# Designing an antibody Fv against a Neisseria DUF4265 domain-containing protein

Target sequence: MKSKLTVVYYDLESNIAEEILSGNIMPDGNFLIQEIPLFAPNLALNDIVAIEREDKMLFFDHLIKASGNTTINIVVLDHFPKDLLAAIEEHSGKIRKNGENYLSVNFPPKKYNSDLKGILNRYEEANILSYREACLGFS

Starting heavy and light chains, each numbered sequentially: VH: QVQLVQSGAEVKKPGSSVKVSCKASGYTFNKSGINWVRQAPGQGLEWMGWILLRYRRAYYNPKFKGRVTITADKSTSTAYMELSSLRSEDTAVYYCARRENNLEEYYWGQGTTVTVSS VL: DIVMTQSPDSLAVSLGERATINCRSSQSVSAFGNIYLVEWYQQKPGQPPKLLIYKASSRASGVPDRFSGSGSGTDFTLTISSLQAEDVAVYYCFHLYVFNNTFGGGTKVEIK

Folding the sequences together gives this model.
Amino acid sequence: MKSKLTVVYYDLESNIAEEILSGNIMPDGNFLIQEIPLFAPNLALNDIVAIEREDKMLFFDHLIKASGNTTINIVVLDHFPKDLLAAIEEHSGKIRKNGENYLSVNFPPKKYNSDLKGILNRYEEANILSYREACLGFS
Amino acid sequence: QVQLVQSGAEVKKPGSSVKVSCKASGYTFNKSGINWVRQAPGQGLEWMGWILLRYRRAYYNPKFKGRVTITADKSTSTAYMELSSLRSEDTAVYYCARRENNLEEYYWGQGTTVTVSS
Amino acid sequence: DIVMTQSPDSLAVSLGERATINCRSSQSVSAFGNIYLVEWYQQKPGQPPKLLIYKASSRASGVPDRFSGSGSGTDFTLTISSLQAEDVAVYYCFHLYVFNNTFGGGTKVEIK
Repeated sequence: MKSKLTVVYYDLESNIAEEILSGNIMPDGNFLIQEIPLFAPNLALNDIVAIEREDKMLFFDHLIKASGNTTINIVVLDHFPKDLLAAIEEHSGKIRKNGENYLSVNFPPKKYNSDLKGILNRYEEANILSYREACLGFS
Repeated sequence: QVQLVQSGAEVKKPGSSVKVSCKASGYTFNKSGINWVRQAPGQGLEWMGWILLRYRRAYYNPKFKGRVTITADKSTSTAYMELSSLRSEDTAVYYCARRENNLEEYYWGQGTTVTVSS
Repeated sequence: DIVMTQSPDSLAVSLGERATINCRSSQSVSAFGNIYLVEWYQQKPGQPPKLLIYKASSRASGVPDRFSGSGSGTDFTLTISSLQAEDVAVYYCFHLYVFNNTFGGGTKVEIK
């Protein structure tokens, strides 16, 4: 059954924030996440999670089964590098944008590796972008 | 000006329950939360749980193992903390605290002394 | 679950001298890059706590410049650069987490 999951987290200013993720309620009552998380930490596309129902809403409770996908969050400080885009595509990355300067990237299991991390580190050290490994999948 | 006013002191017997209220005044904090913190005599601070007011969704310190219930009534701007199966080690001052977003101070209630004795 | 361990348990410092309080988390508490959701509270006898520092190093509104926070990963420090009489209190570190906020054990600061 298609539904929406609410994830409560603290943002980078220590404020209470919420993210809504699309997915499906599974026959066992768990929730399959079918959207790349933008902000919620420690979650990835296709994760299976336990939920609690409150006032017609579904709230994230805890991880049941990791998909093995990796979620990388990127804040663009100057520009989005062309070789980084090429590397993301080469590693089967899927991009979900939020505005001009924020994106979340899903990598399938074993696709997020030291080569890609090296590229991200170099641009972060040069103040071109800032990034977070929001959820590390299977290597 | 934001204020948190808690209910008065209580003396309770072991095995009973206590329900402490925390009324917010000043303005509405629909995107904020009310935390509950206690402090036993001569001891440190202990976080008990919080409620996200927008959804009336509570989160609890696992240490209390279902003995604590946190609720809120939006129409009266009042949060409640109920602690059941009271023991002598639950003797403490119980605080509510409202966490403000960004530009506001973090406000604490005056505290409610709960004494558990036979 | 994350445990916040403070040291020392108590500290005696002469007026105008530096006080240093340490807090260690049982696991890394990075939120994003160099941002850590670690806070410091001051509590004077008979009073509720007061927020001093948030995000490990940002002073809350109205907090004097002599209070500073630093640290990363698992190790965090509150520094009072020149202790004043009104700074006699117990200080607590605090980890901000939706499912289980956690206080450190506290550090009592006294005038020597």

All structures and outcomes here are computed, not measured by experiment.

1. With light lysine 55 to isoleucine and light leucine 96 to tyrosine, predicted binding weakens sharply. In the starting design, our first reference, Lys55 forms a salt bridge with target Glu13, and Leu96 rests against target Tyr10 and Ser14. The variant cannot be placed reliably on the target. Lost charge pairing or added bulk could be responsible.

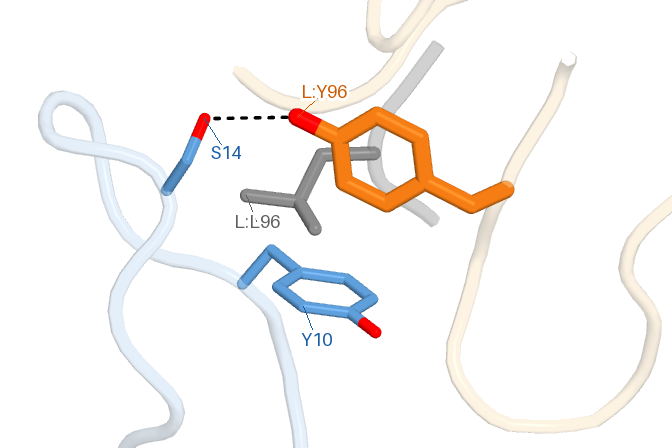
Light leucine 96 to tyrosine beside target Tyr10 and Ser14, with the old side chain gray, the new one orange and target residues blue. The close-ups each come from a single predicted structure, whose polar contacts are dashed; the text counts only contacts that most of the models share.

2. Changing heavy tyrosine 55 to phenylalanine, light leucine 96 to threonine and light tyrosine 97 to phenylalanine seems to hurt predicted binding badly. Tyr55 hydrogen-bonds to target Glu18, which phenylalanine's side chain cannot do. Threonine offers target Tyr10 less nonpolar surface than Leu96, while Tyr97 only grazes it. With no dependable model of the complex, these explanations remain guesses.

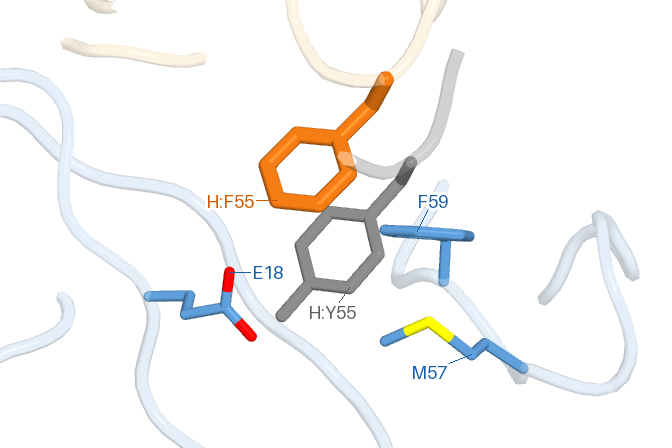
Heavy tyrosine 55 to phenylalanine, with target Glu18, Met57 and Phe59.

3. The variant combining heavy leucine 52 to tryptophan and light leucine 37 to threonine is predicted to lower affinity greatly. Leu52 lies against target Val8, and Leu37 against target Tyr10 and Ser14. Again the binding geometry is uncertain. One side chain grows and the other shrinks, and either might spoil a close fit.

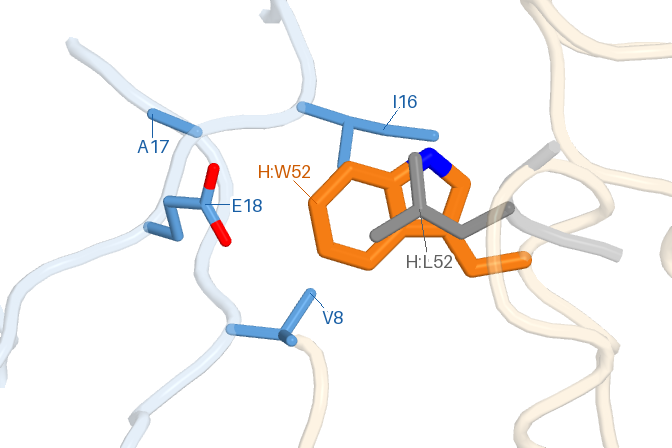
Heavy leucine 52 to tryptophan near target Val8, Ile16 and Glu18.

4. The outcome of heavy arginine 99 to phenylalanine with light leucine 37 to methionine is a large predicted loss of binding. Arg99's hydrogen bond to the target Ser14 backbone disappears, and the new ring makes little contact. Met37 leaves target Tyr10 and Ser14 for Leu12, which light Ile35 stops touching. Gains elsewhere, including a salt bridge from heavy Arg57 to target Asp61, apparently cannot compensate.

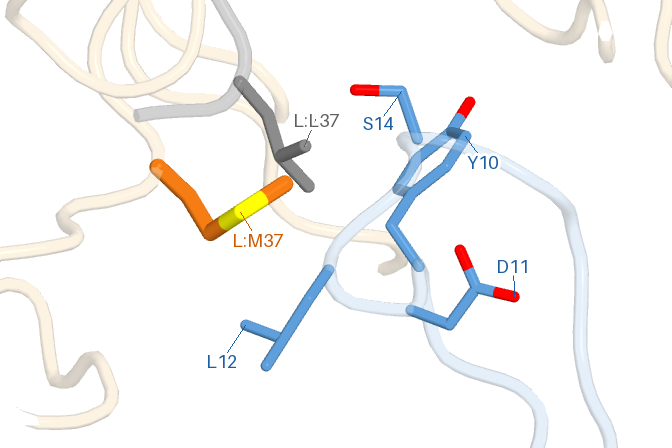
Light leucine 37 to methionine, with target Tyr10, Leu12 and Ser14.

5. With heavy tyrosine 55 to histidine and heavy arginine 57 to lysine, predicted binding improves. His55 retains the hydrogen bond to target Glu18 and the packing against target Met57 and Phe59, suggesting that a polar ring suits this site. Lys57 keeps the salt bridge to target Glu52 and also reaches target Glu54. Although heavy Arg54 loses its bridge to Glu18, this variant becomes the reference.

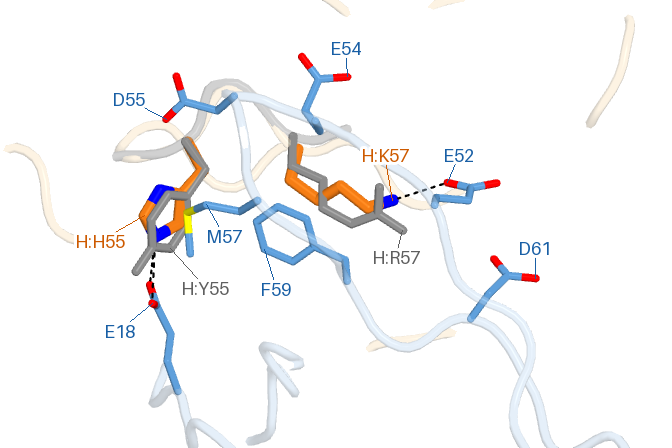
Heavy tyrosine 55 to histidine and arginine 57 to lysine, with target Glu18, Glu52, Glu54, Met57 and Phe59.

6. Light glycine 33 to alanine, paired with light leucine 96 to phenylalanine, appears very damaging to modelled binding. Ala33, like glycine, only brushes target Ser130. Phe96 keeps target Tyr10 but loses Ser14, as does light Leu37, and heavy Asn102 loses a hydrogen bond to target Asn15. The ring may displace this stretch of the target, though its effect is not isolated.

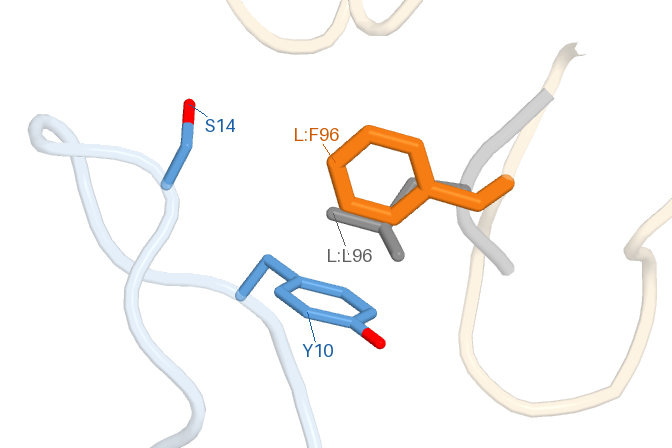
Light leucine 96 to phenylalanine beside target Tyr10 and Ser14.

7. A variant with light isoleucine 35 to leucine, leucine 37 to asparagine and tyrosine 97 to phenylalanine has much lower predicted affinity. Leu35 loses hold of target Leu12, and position 97 remains peripheral. Asn37 hydrogen-bonds to target Ser14 but gives up packing on Tyr10. As in variants 3 and 4, losing leucine's fit at light 37 is a plausible cost.

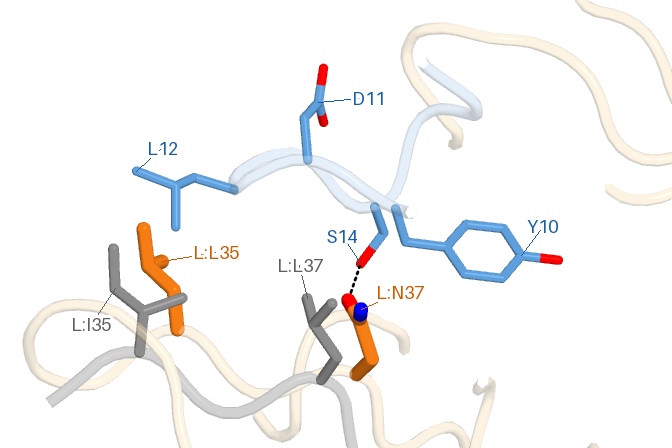
Light leucine 37 to asparagine and isoleucine 35 to leucine, with target Tyr10, Leu12 and Ser14.

8. The outcome of heavy arginine 56 to asparagine, light isoleucine 35 to arginine and light tyrosine 97 to aspartate is a predicted gain in binding. Positions 56 and 97 hardly meet the target before or after. Where Ile35 touched target Leu12, Arg35 forms a salt bridge with target Glu13. That pairing may help, though credit cannot be separated. Light Ala31 loses its backbone hydrogen bond to target Arg132, yet all three replacements enter the reference.

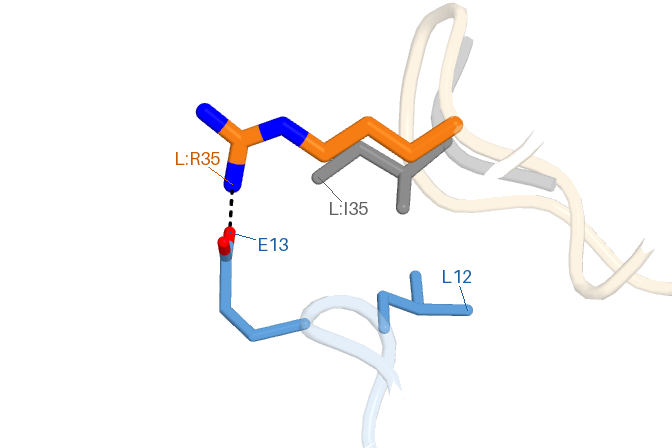
Light isoleucine 35 to arginine beside target Leu12 and Glu13.

9. With heavy leucine 52 to tyrosine, tyrosine 59 to aspartate and asparagine 102 to serine, computed binding weakens. Tyr52 adds packing on target Ile16 and a hydrogen bond to target Glu18. However, Asp59 trades contact with target Val8 for a place near the acidic target residues Glu52 and Asp61, where repulsion is likely. Ser102 keeps only the backbone hydrogen bond to target Asn15.

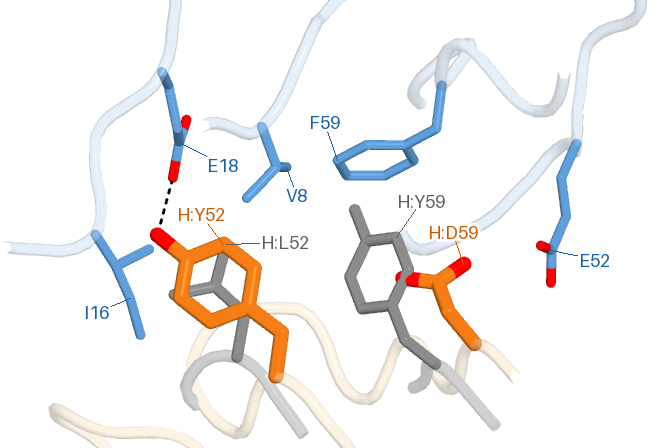
Heavy leucine 52 to tyrosine and tyrosine 59 to aspartate, with target Val8, Ile16, Glu18 and Glu52.

10. Changing light aspartate 97 to glutamine, valine 98 to threonine and phenylalanine 99 to tyrosine seems to hurt predicted binding severely. Val98 packs along target Val8, Tyr9 and Tyr10. Thr98 hydrogen-bonds to that strand's backbone but packs only on Val8, perhaps a poor exchange. Tyr99 keeps target Phe60 while shifting from Asp61 to His62, and Gln97 stays marginal.

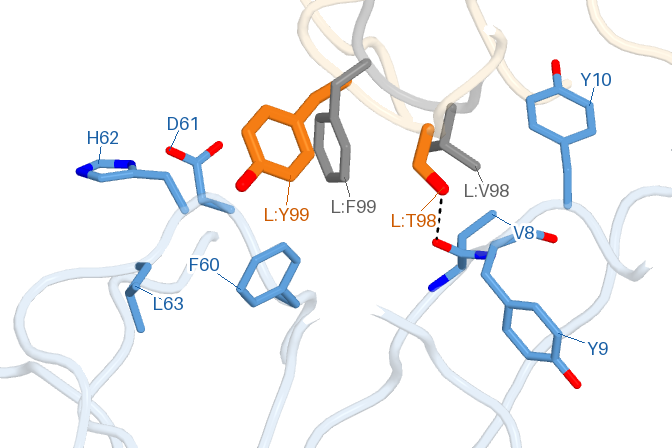
Light valine 98 to threonine and phenylalanine 99 to tyrosine, with target Val8, Tyr9, Tyr10 and Phe60.

11. The variant with light tyrosine 54 to arginine and light lysine 55 to arginine is predicted to preserve affinity. Arg54, in the framework, hydrogen-bonds to target Ser14 and the Glu13 backbone, where tyrosine made scant contact. Arg55 maintains the Glu13 salt bridge and also bonds to that backbone. The contacts do not explain why nothing is gained, and the reference stays.

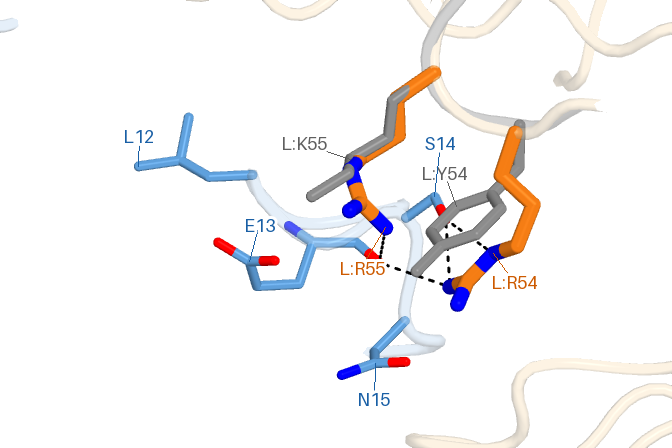
Light lysine 55 and tyrosine 54, each to arginine, beside target Glu13 and Ser14.

12. The outcome of heavy leucine 52 to valine with light glycine 33 to threonine is a loss of modelled binding. The shorter Val52 scarcely reaches target Val8, and Thr33 merely skims target Ser130. Lost packing is the likelier cause, even though heavy Trp50 gains contact with target Tyr10.

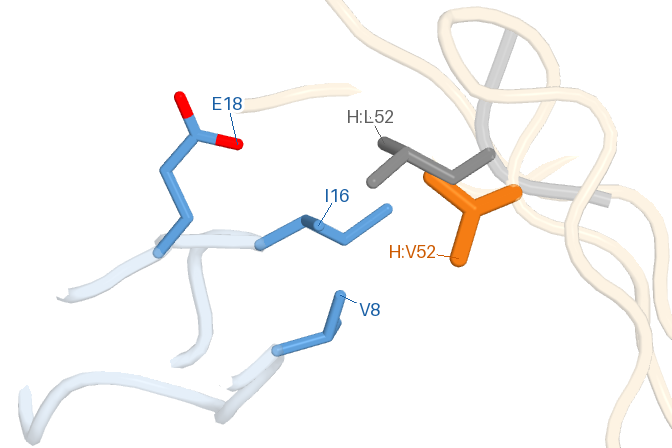
Heavy leucine 52 to valine near target Val8 and Ile16.

13. With light phenylalanine 32 to leucine and light glycine 33 to leucine, predicted binding improves. Leu32 gives up target Tyr102 but keeps target Leu12, Asn73, Val75 and Ser130 through Arg132. Leu33 packs against Val75 and Ser130, and its backbone hydrogen-bonds to Ser130. It seems to fill space that alanine and threonine did not, perhaps helped by its smaller neighbour. This pair joins the reference.

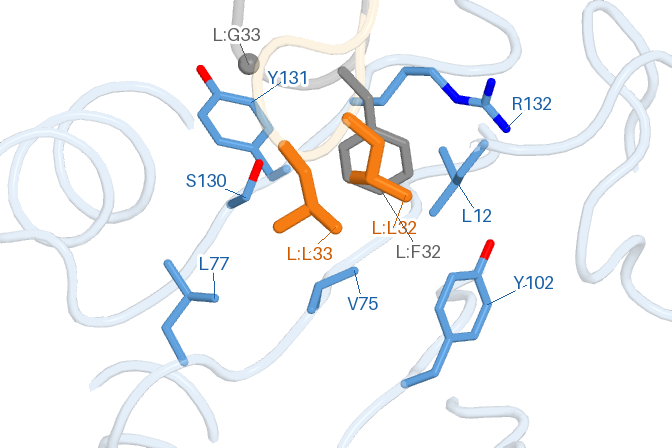
Light phenylalanine 32 and glycine 33, each to leucine, with target Leu12, Val75, Tyr102 and Ser130.

14. Heavy asparagine 56 to aspartate, together with light leucine 33 to isoleucine, seems to matter little for predicted binding. Position 56 remains at the fringe, near target Glu54. Ile33 keeps target Val75 and the backbone bond to Ser130, while its other packing moves from Ser130 to Leu12. Either large aliphatic side chain appears to serve, and the reference is unchanged.

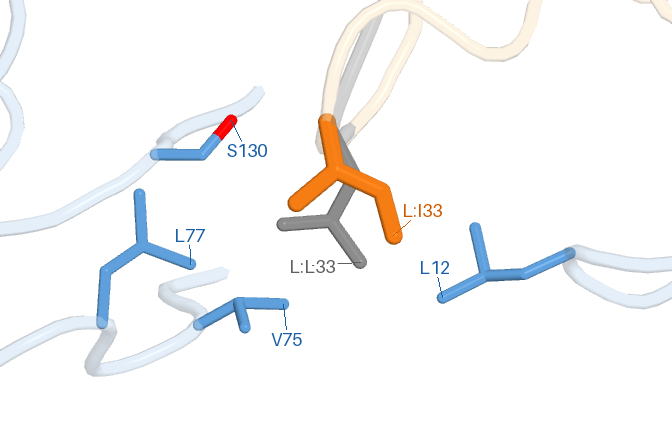
Light leucine 33 to isoleucine, with target Leu12, Val75 and Ser130.

15. The variant with heavy leucine 103 to serine, light arginine 35 to valine and light phenylalanine 99 to tyrosine has about the same computed affinity and is not adopted. Position 103 makes no lasting contact. Val35 keeps target Leu12 but loses the Glu13 salt bridge, which is evidently dispensable here. Tyr99 stays on target Phe60 and hydrogen-bonds to the target Val8 backbone. Its tolerance suggests that the other replacements drove the loss in variant 10.

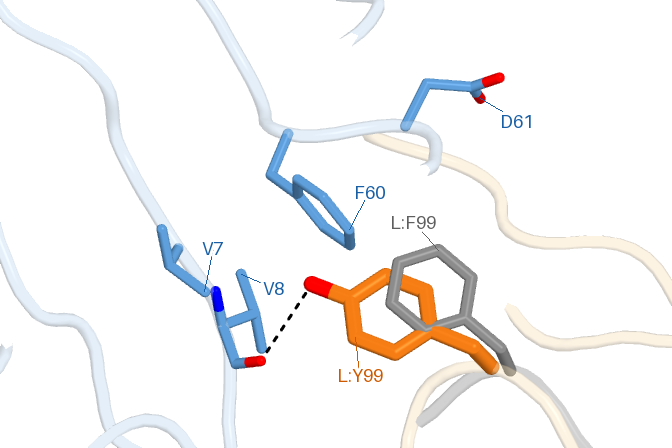
Light phenylalanine 99 to tyrosine, with target Val8, Phe60 and Asp61.

16. The outcome of light serine 30 to aspartate with light phenylalanine 99 to tryptophan is weaker predicted binding. Ser30 rests on target Arg132, but Asp30 forms no salt bridge and only grazes it and the acidic Glu133. Trp99 meets the same target residues as phenylalanine, Phe60 and Asp61, while heavy Lys57 loses target Glu54. The lost packing may account for the decline.

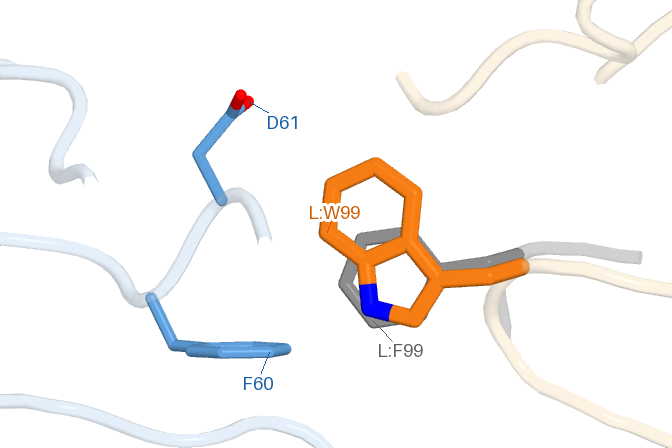
Light phenylalanine 99 to tryptophan beside target Phe60 and Asp61.

17. With heavy asparagine 102 to aspartate and light valine 98 to proline, predicted binding holds steady. Asp102 retains hydrogen bonding to target Asn15, though no longer through its backbone. Pro98 covers target Val8, Tyr9 and Tyr10 as valine does, suggesting that compact nonpolar packing matters here. Heavy Leu52 slips off Val8, and the reference stays.

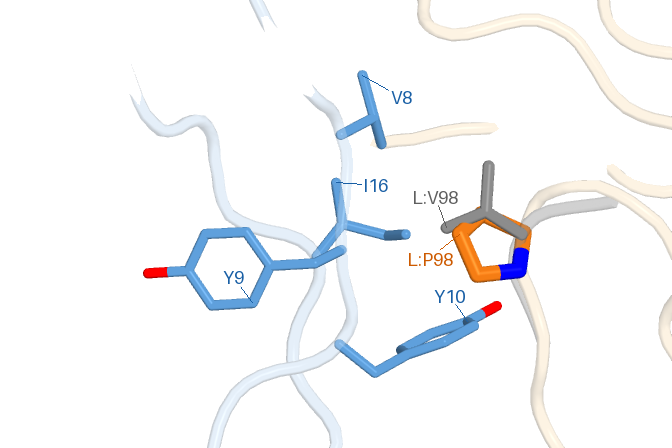
Light valine 98 to proline along target Val8, Tyr9 and Tyr10.

The best design is variant 13, which also carries the replacements from variants 5 and 8. It is confidently modelled and predicted to bind far better than the start.

Final sequences: VH: QVQLVQSGAEVKKPGSSVKVSCKASGYTFNKSGINWVRQAPGQGLEWMGWILLRHNKAYYNPKFKGRVTITADKSTSTAYMELSSLRSEDTAVYYCARRENNLEEYYWGQGTTVTVSS VL: DIVMTQSPDSLAVSLGERATINCRSSQSVSALLNRYLVEWYQQKPGQPPKLLIYKASSRASGVPDRFSGSGSGTDFTLTISSLQAEDVAVYYCFHLDVFNNTFGGGTKVEIK

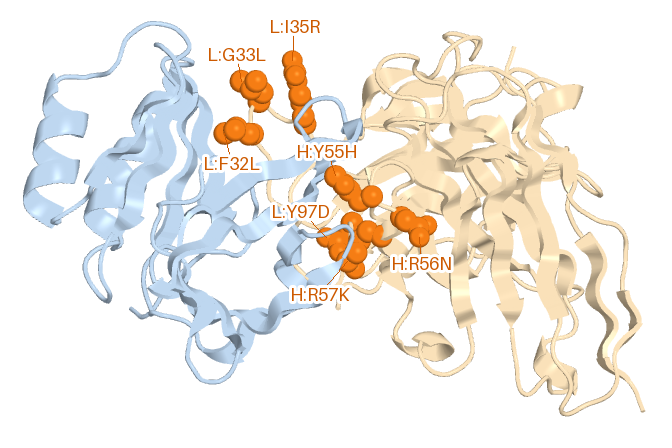
The final complex, with the target pale blue, the binder pale orange and side chains that differ from the start as orange spheres.

Because replacements were always combined, preferences at single positions are inferences. The predictions favor close packing around target Val8 and Tyr10, supplied by heavy Trp50, Leu52 and Tyr59, by light Leu37 and Leu96, and by valine or proline at light 98. Around target Leu12, Val75 and Ser130, they favor leucine at light 32 with leucine or isoleucine at light 33. Against target Phe60, phenylalanine or tyrosine serves at light 99.

For the acidic patches, the predictions favor a hydrogen-bonding ring at heavy 55 facing target Glu18, and positive side chains at heavy 57 and light 55 facing target Glu52 and Glu13. Light 35 accepts arginine or valine, and asparagine or aspartate at heavy 102 engages target Asn15.

The predictions argue against replacing leucine at heavy 52, light 37 or light 96, placing negative charge at heavy 59, and trading nonpolar packing for a hydrogen bond at light 37 or 98.